# Mutations in a minibinder against a cupin type-2 domain-containing protein

The target was a cupin type-2 domain-containing protein.

Target sequence: MSDVQTETLADLSGEPHATVFADGPRTVRLSLAAGESLPEHDHPGVDVLLVGLGGHLTVELDGEPHDLRDGDVLRVAGEHRIEPRAREDSTALVVLAPREGDDA

Starting binder sequence: SLSERMRRYFKLMLEMVKDMQRILEESGGKISPKELLRIMEERYGGSKEGKSVLGDYNLTYKLEEAKTPEEAREVLEEIRRAVEERLRQ

Predicted structure:
Amino acid sequence: MSDVQTETLADLSGEPHATVFADGPRTVRLSLAAGESLPEHDHPGVDVLLVGLGGHLTVELDGEPHDLRDGDVLRVAGEHRIEPRAREDSTALVVLAPREGDDA
Amino acid sequence: SLSERMRRYFKLMLEMVKDMQRILEESGGKISPKELLRIMEERYGGSKEGKSVLGDYNLTYKLEEAKTPEEAREVLEEIRRAVEERLRQ
């Protein structure tokens, strides 16, 4: 029982980012209004998982566009540079997944 | 172009980063990234805006990953420059 954590995404405060779980793994709700974007970034040493929860993000990975809509899931090595752009009001879940045994 | 809310977001992030840079230098590089972030939570975490910036994993996770004071300095400076560039647009 004590190892179960739940959150209701709609109850969280914070835009563009709201922390869902601070660790185990780091989980964040991303909300961007139409036309908004975040600076290009990377996270060496982890895999980045993005789950589309609504709207339409274009996620640029090293400059290559990938669409993320409701129900889409994208996973990418964090060494890639990631730039999300909202084509409409959009929500996604972002998970920073640690790698086991990764020397880099 | 930046929306008004994103401009406020990046302005607060810049303020937070500058605070962390000041504290890090005043400590002679001895304060840990986790302690820097705990101080930021104390100073800024009472508002929705502050919570949002503290949820920015590009800032907080990347800073927590720094292993040396020099790495922490570099992370903070990189973010500062990126945010300042964004605010000029």
């Amino acid at each position: 029982m004590s190892d179960v954590q739940t959150e209701t995404l709609a109850d969280l405060s914070g835009e563009p980012h709201a922390t869902v779980f601070a660790d185990g793994p780091r989980t964040v709700r991303l909300s961007l209004a139409a036309g908004e974007s975040l600076p290009e970034h990377d996270h060496p040493g982890v895999d980045v998982l993005l789950v589309g929860l609504g709207g339409h993000l274009t996620v640029e990975l090293d400059g290559e566009p990938h669409d993320l809509r409701d129900g889409d899931v994208l996973r990418v090595a964090g060494e890639h540079r990631i730039e999300p752009r909202a084509r409409e009001d959009s929500t996604a879940l972002v998970v920073l997944a640690p790698r086991e045994g990764d020397d880099a | 172009s930046l929306s008004e809310r994103m401009r406020r977001y990046f302005k607060l992030m810049l303020e937070m980063v500058k605070d962390m840079q000041r504290i890090l230098e005043e400590s002679g590089g001895k304060i840990s990234p986790k302690e820097l972030l705990r101080i930021m939570e104390e100073r800024y975490g009472g508002s929705k805006e502050g919570k949002s910036v503290l949820g920015d994993y590009n800032l907080t996770y990347k800073l927590e990953e720094a292993k040396t004071p020099e790495e922490a300095r570099e992370v903070l400076e990189e973010i500062r420059r990126a945010v300042e560039e964004r605010l000029r647009q």

All structures and outcomes described here were predicted computationally, and none was measured in an experiment.

## Round 1: Met6His and Gly55Phe

The Met6His/Gly55Phe variant's predicted affinity decreased sharply relative to the starting design, which remained the template, the design on which further mutations were made. Binder Met6, in helix 1, had rested against target Pro16 and Glu36, while Gly55, in helix 3, had grazed target His17, Thr19 and Val28. The variant could not be placed reliably on the target, so its contacts were unknown. A more polar residue at position 6 or a bulky ring at 55 could have been responsible.

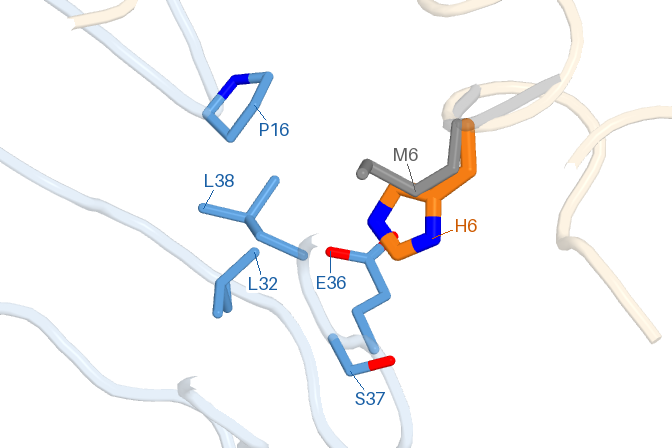
Met6His, overlaid on the template's pose near target Pro16 and Glu36, with the old side chain gray, the new one orange and target residues blue. Here and below, any dashes link polar atoms that lie close in one sampled model; some don't hold up in repeat predictions, and the text doesn't count them.

## Round 2: Tyr57Pro and Tyr61Val

With Tyr57Pro and Tyr61Val in place, the binder matched the template in predicted binding, and the pair was not retained. In helix 4, binder Tyr57 had contacted target His17, Val28, His43, Val94 and Leu96 and hydrogen-bonded to His41. Proline kept only His17, Val28 and Leu96. Binder Val61 retained the tyrosine's contact with target Arg26 but lost Val46 and Leu96, and binder Arg86 newly met target Pro39. The contacts did not explain why these losses were tolerated.

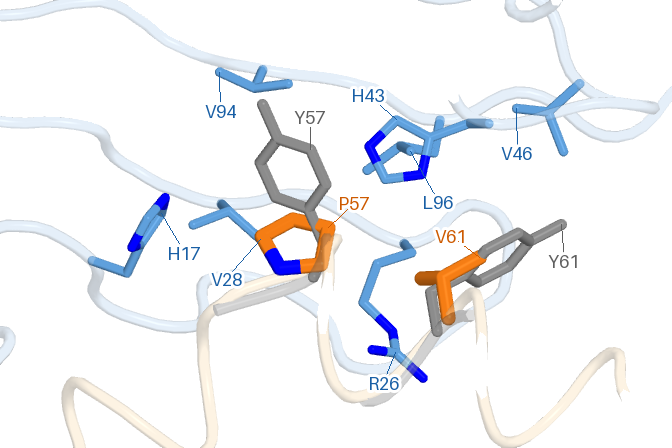
Tyr57Pro and Tyr61Val with target His17, Arg26, Val28, His43, Val46, Val94 and Leu96.

## Round 3: Tyr61Gln and Arg86Lys

Under Tyr61Gln and Arg86Lys, the modelled interface became weaker, and the template was kept. Binder Gln61 still lay against target Arg26 and Leu96 but no longer reached Val46. In helix 5, binder Lys86 kept a hydrogen bond to the side chain of target Ser37, lost the one to its backbone and gained contact with Pro39. A polar amide may have suited the surface around target Leu96 less than tyrosine or valine did, although neither mutation was tested alone.

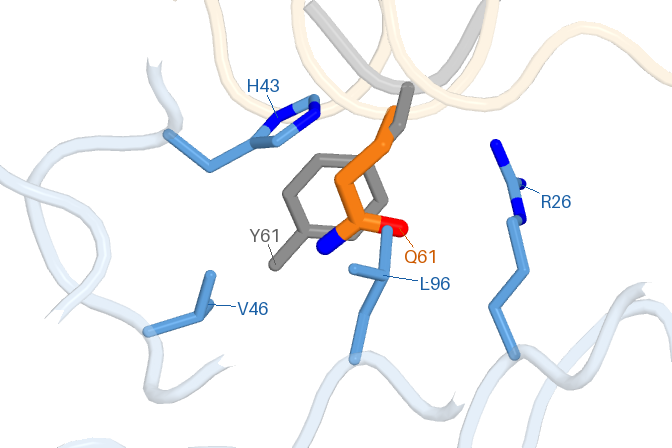
Tyr61Gln with target Arg26, Val46 and Leu96.

## Round 4: Gly55Ser and Tyr57Pro

With Gly55Ser and Tyr57Pro, predicted binding went up, and this variant became the template. Where glycine had hardly reached the target, binder Ser55 fitted against the strand formed by target His17, Ala18 and Thr19, hydrogen-bonding to both the backbone and side chain of Thr19. Binder Pro57 kept contact with target His17, Val28 and His43 but gave up His41, Val94 and Leu96, and binder Arg86 again met target Pro39.

Because proline had brought no net gain in round 2, the serine's small, hydrogen-bonding side chain was a plausible source of the improvement. That round had also changed position 61, however, so the credit could not be assigned.

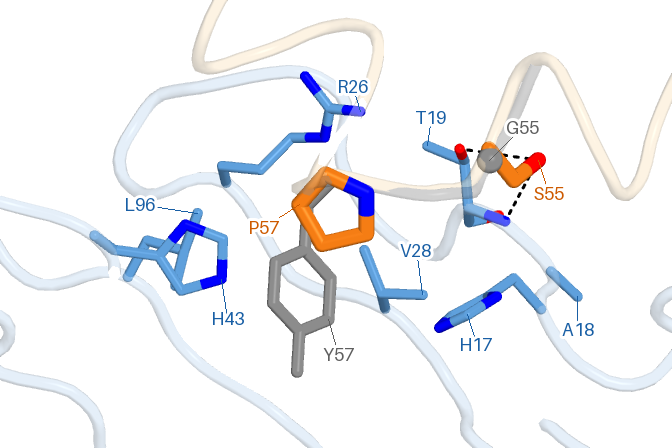
Gly55Ser and Tyr57Pro with target His17, Ala18, Thr19, Val28 and His43.

## Round 5: Ser55Asn

Ser55Asn weakened predicted binding and was discarded. Binder Asn55 still hydrogen-bonded to the side chain of target Thr19 and formed new bonds to the His17 backbone and, through its own backbone, to target Arg26. It lost the serine's close fit against Thr19 and the bond to that residue's backbone. Nearby, binder Ser52 lost its contact with target Gly14 and its bond to the His17 backbone. The longer amide probably disturbed the seating of helix 3, outweighing gains such as a salt bridge from binder Glu78 to target Arg81.

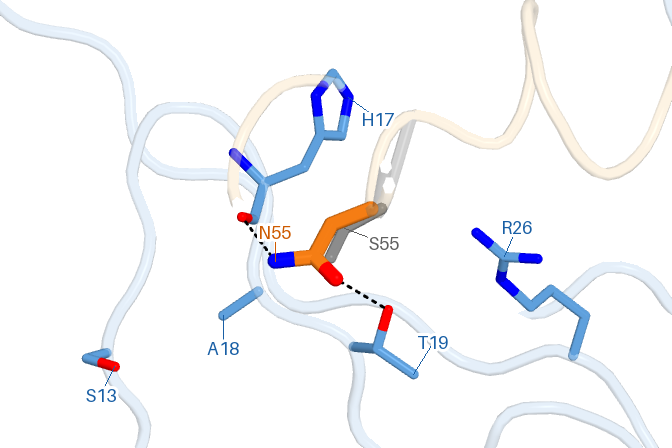
Ser55Asn with target His17, Ala18, Thr19 and Arg26.

## Round 6: Arg5Asn and Thr60Tyr

The Arg5Asn/Thr60Tyr variant's computed affinity decreased, leaving the template unchanged. Binder Arg5 had formed salt bridges with target Glu15 and Glu36 and a hydrogen bond to the Ser31 backbone, whereas the short, neutral asparagine only brushed Glu36. Binder Tyr60 lay against target Arg26 in place of the threonine's hydrogen bond. Removing a long, positive side chain from between acidic residues was the likelier cause, though it was not isolated.

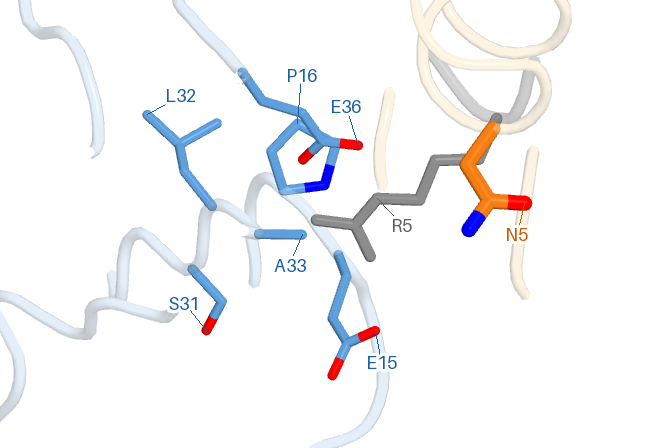
Arg5Asn with target Glu15, Ser31 and Glu36.

## Round 7: Ser55Asn and Lys62His

With Ser55Asn and Lys62His in place, the binder was predicted to underperform the template by a wide margin, and both were dropped. Binder Asn55 again lacked the bond to the target Thr19 backbone, and binder Ser52 again lost its bond to target His17. In helix 4, His62 hydrogen-bonded to target Asp42 and contacted Pro44, but did not reproduce the lysine's salt bridge to Asp42. The decline exceeded that for Ser55Asn alone, suggesting that a largely neutral histidine was a poor substitute for a positive charge.

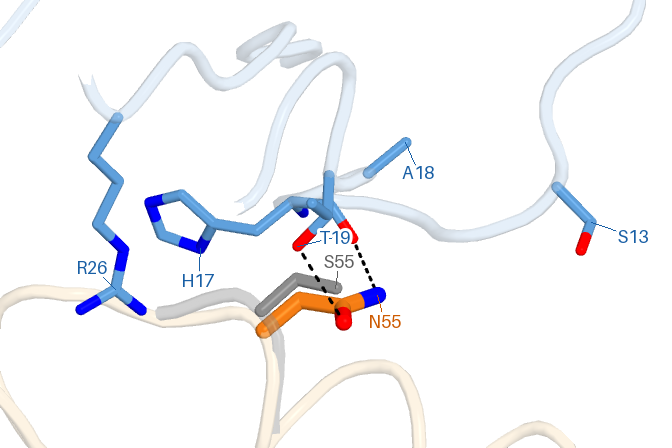
Ser55Asn with target Ser13, His17, Ala18 and Thr19.

## Round 8: Val53Ile and Arg86Lys

Under Val53Ile and Arg86Lys, the predicted interface became neither stronger nor weaker, and the template stood. Neither valine nor isoleucine at binder position 53 made a consistent contact with the target. Binder Lys86 preserved the interactions with target Pro39 and the Ser37 side chain, but lost the Ser37 backbone bond and sat near the like charge of target Arg85. This tolerance of lysine pointed toward Tyr61Gln as the cause of the decline in round 3.

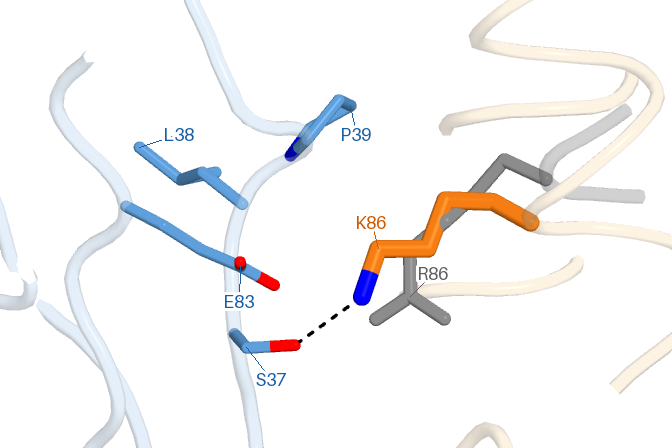
Arg86Lys with target Ser37, Leu38 and Pro39.

## Round 9: Lys48Gln and Arg86Asn

With Lys48Gln and Arg86Asn, computed binding stayed about level, and neither was adopted. Binder Lys48 had only skimmed target Ser13 and Gly14, whereas glutamine hydrogen-bonded to Ser13. Binder Asn86 stayed against target Pro39 but made no bonds to Ser37. Either those bonds contributed little or the gains elsewhere offset their loss.

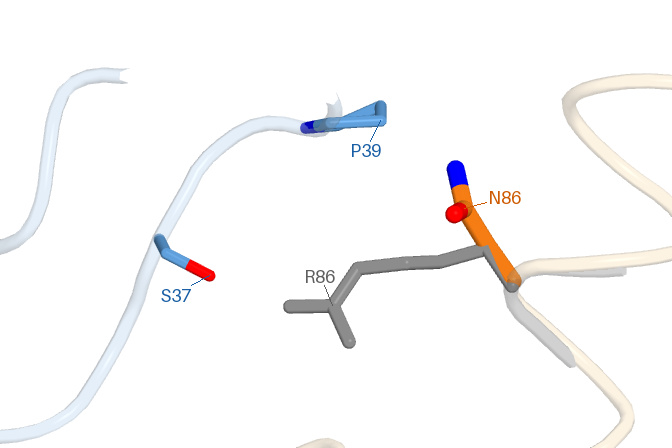
Arg86Asn with target Ser37 and Pro39.

## Round 10: Tyr9Ala and Arg86Pro

Tyr9Ala and Arg86Pro together weakened modelled binding and were not carried forward. Binder Tyr9, in helix 1, had rested on target Pro16 and hydrogen-bonded to His17, and alanine did neither. Binder Pro86 lost the bonds to target Ser37 and scarcely reached Pro39. Aromatic rings pair well with proline, so losing the tyrosine was probably costly, but proline at 86 could also have distorted the end of helix 5.

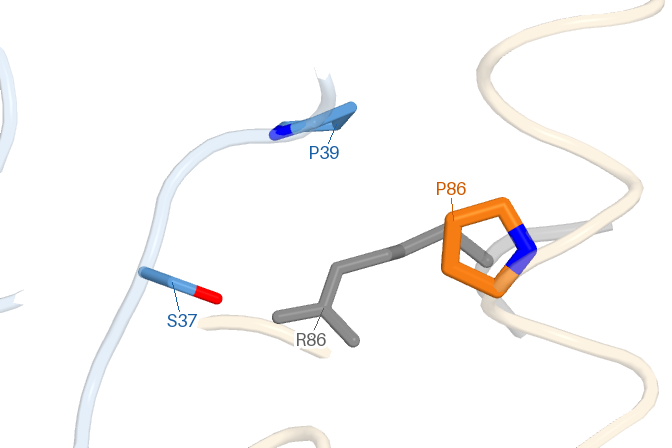
Arg86Pro with target Ser37 and Pro39.

## Round 11: Tyr9His and Asp56Asn

The Tyr9His/Asp56Asn variant's predicted affinity decreased, so the template was retained. Binder His9 kept the contact with target Pro16 but lost the hydrogen bond to His17. At binder loop position 56, aspartate and asparagine both lay against target His17. The shorter ring at position 9 therefore seemed the more likely cause, although an effect of the lost charge at 56 was not excluded.

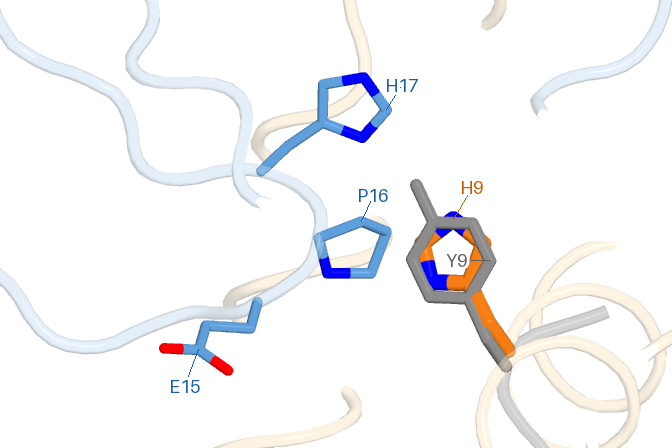
Tyr9His with target Glu15, Pro16 and His17.

## Round 12: Tyr9Lys and Asn58Leu

With Tyr9Lys and Asn58Leu in place, the binder fell far below the template in predicted binding and was set aside. Binder Lys9 maintained both the contact with target Pro16 and a bond to His17. Binder Leu58 lost the asparagine's contact with target His41 and only grazed His43. Other contacts shifted too: binder Lys62 lost its salt bridge to target Asp42, and binder Met6 traded target Glu36 for Leu38. A flexible chain may have replaced the ring poorly, or leucine may have fitted badly beside the target's polar histidine-containing loop.

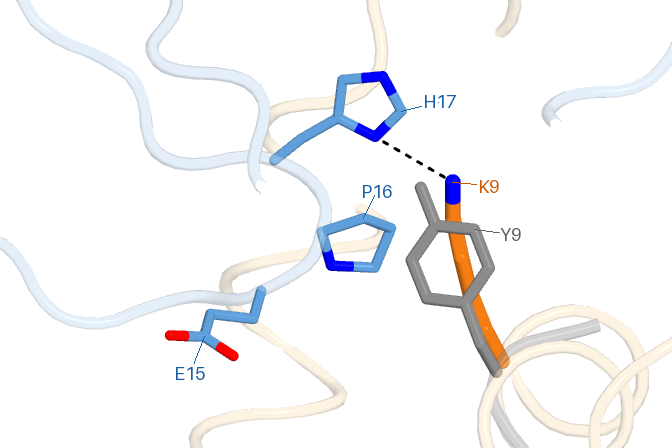
Tyr9Lys with target Glu15, Pro16 and His17.

## Round 13: Ser55Met

Under Ser55Met, the computed interface became weaker, and serine was kept. Binder Met55 covered target His17, Ala18 and Thr19 but formed no hydrogen bonds, and binder Ser52 lost contact with target Gly14. Together with Ser55Asn, this suggested that the site favored a small side chain able to bond to the target Thr19 backbone.

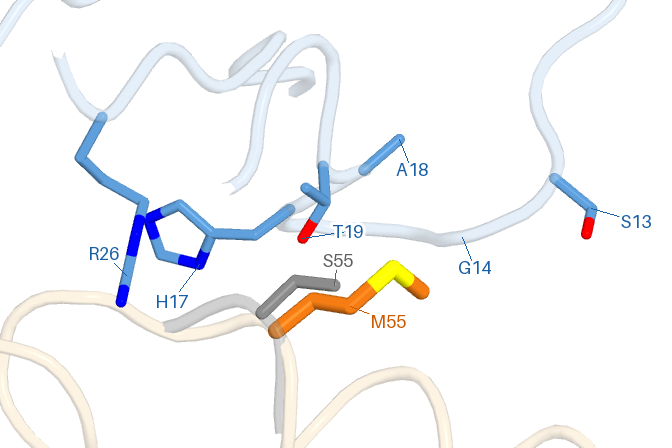
Ser55Met with target Gly14, His17, Ala18 and Thr19.

## Round 14: Ala82Gln and Arg86Met

With Ala82Gln and Arg86Met, predicted binding rose, and both entered the template. Binder Ala82 had made no lasting contact, whereas glutamine reached target Pro39 and hydrogen-bonded to the Glu40 backbone. Binder Met86 gave up the bonds to target Ser37 but remained against Pro39. Helix 5 may have benefited from the new backbone bond, from a nonpolar partner for the proline ring, or from both.

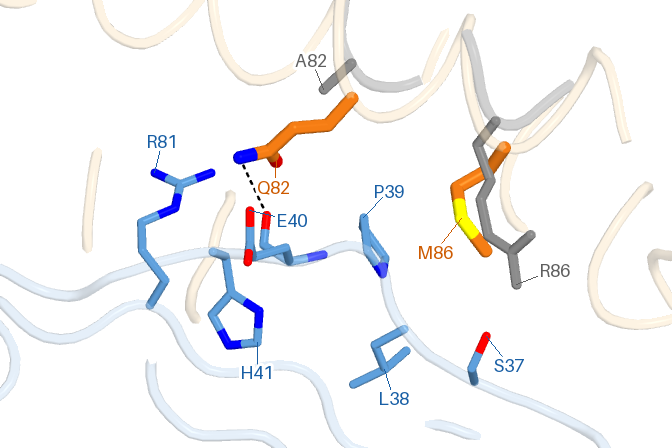
Ala82Gln and Arg86Met with target Ser37, Pro39 and Glu40.

## Round 15: Asp56Asn and Glu78Tyr

Asp56Asn and Glu78Tyr had no appreciable effect on predicted binding and were left out. Binder Asn56 contacted target His17 as aspartate had, although binder Pro57 lost its own contact there. In helix 5, position 78 exchanged a marginal contact with target Arg81 for equally faint ones with Glu40 and His41. The result was consistent with Tyr9His having caused the decline in round 11.

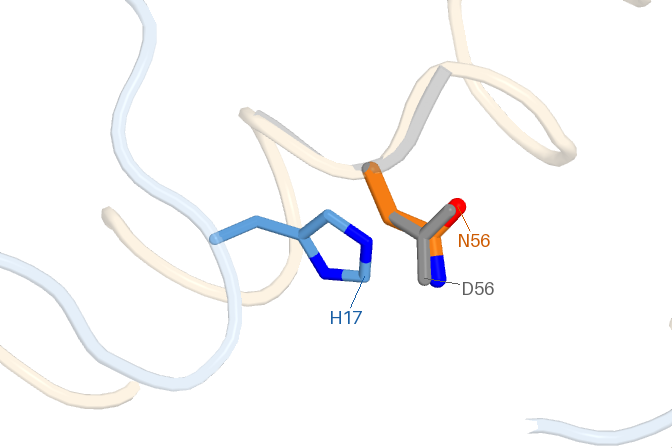
Asp56Asn with target His17.

## Round 16: Glu65Arg

The Glu65Arg variant's predicted affinity increased, and it became the template. Binder Glu65, in helix 4, had not engaged the target in any sustained way. Arginine lay against target Val46 and formed a salt bridge with Asp102, near the acidic C-terminus. Binder Pro57 shifted from target His43 to Leu96, and binder Thr60 lost its bond to target Arg26. The gain belonged to this single mutation and probably reflected both arginine's reach and its complementary charge.

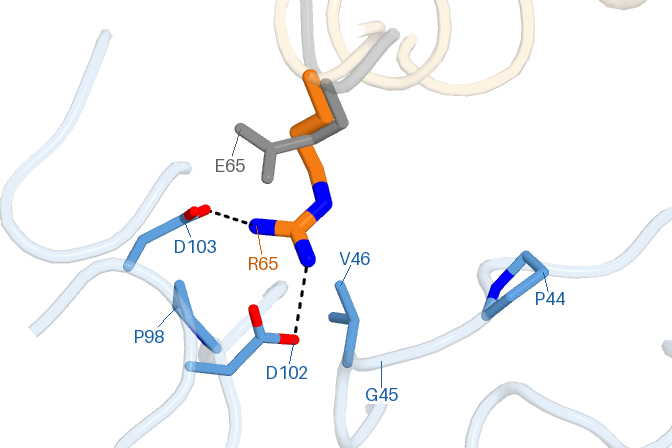
Glu65Arg with target Val46, Asp102 and Asp103.

## Round 17: Thr60Asp

With Thr60Asp in place, the binder matched the template in modelled binding, and threonine was retained. Binder Asp60 turned a faint contact with target Arg26 into a salt bridge, but binder Glu64 lost its own bridge to that arginine. One acidic partner appeared simply to have replaced another.

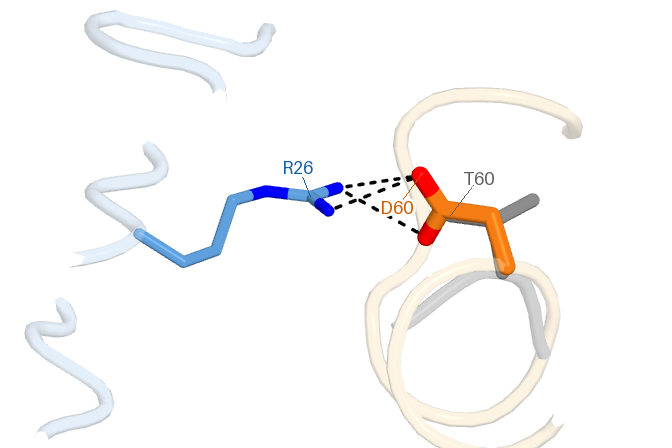
Thr60Asp with target Arg26.

## The final design and what the predictions favored

The best design was the template from round 16, carrying Gly55Ser, Tyr57Pro, Glu65Arg, Ala82Gln and Arg86Met. Its predicted binding was far better than that of the starting design, and its interface was modelled with confidence.

Final binder sequence: SLSERMRRYFKLMLEMVKDMQRILEESGGKISPKELLRIMEERYGGSKEGKSVLSDPNLTYKLERAKTPEEAREVLEEIRRQVEEMLRQ

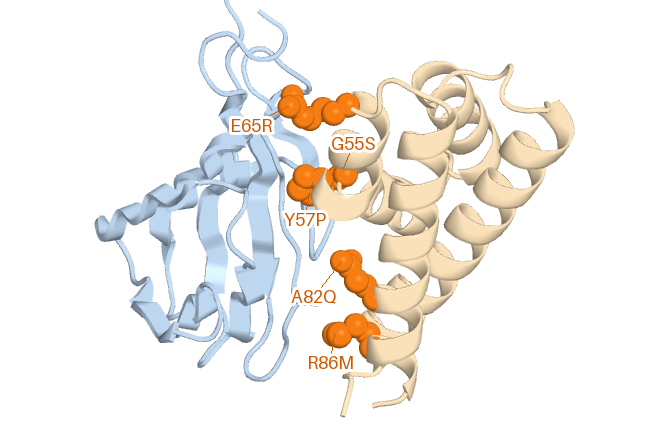
The final complex, with the target pale blue, the binder pale orange and the side chains that differ from the start as orange spheres.

The predictions favored a binder whose charges complemented the target's: Arg5 between target Glu15 and Glu36, Lys62 at target Asp42, Arg65 at target Asp102, and one acidic residue, Glu64, at target Arg26. Against the target's His17–Thr19 strand, they favored a small hydrogen-bonding serine at binder position 55.

Nonpolar or aromatic side chains carried much of the remaining interface. Binder Met6 and Tyr9 covered target Pro16, with the tyrosine also bonding to target His17, while binder Pro57 and Tyr61 covered target Val28, Val46 and Leu96. At target Pro39, the preferred combination was binder Met86 with the backbone-bonding Gln82, although position 86 also tolerated lysine and asparagine.

The clearest change to avoid was a larger residue in place of binder Ser55. On the less certain evidence of paired mutations, the predictions also disfavored removing the binder's positive charge at 5 or 62, replacing Tyr9, and introducing histidine at 6, leucine at 58, glutamine at 61 or proline at 86.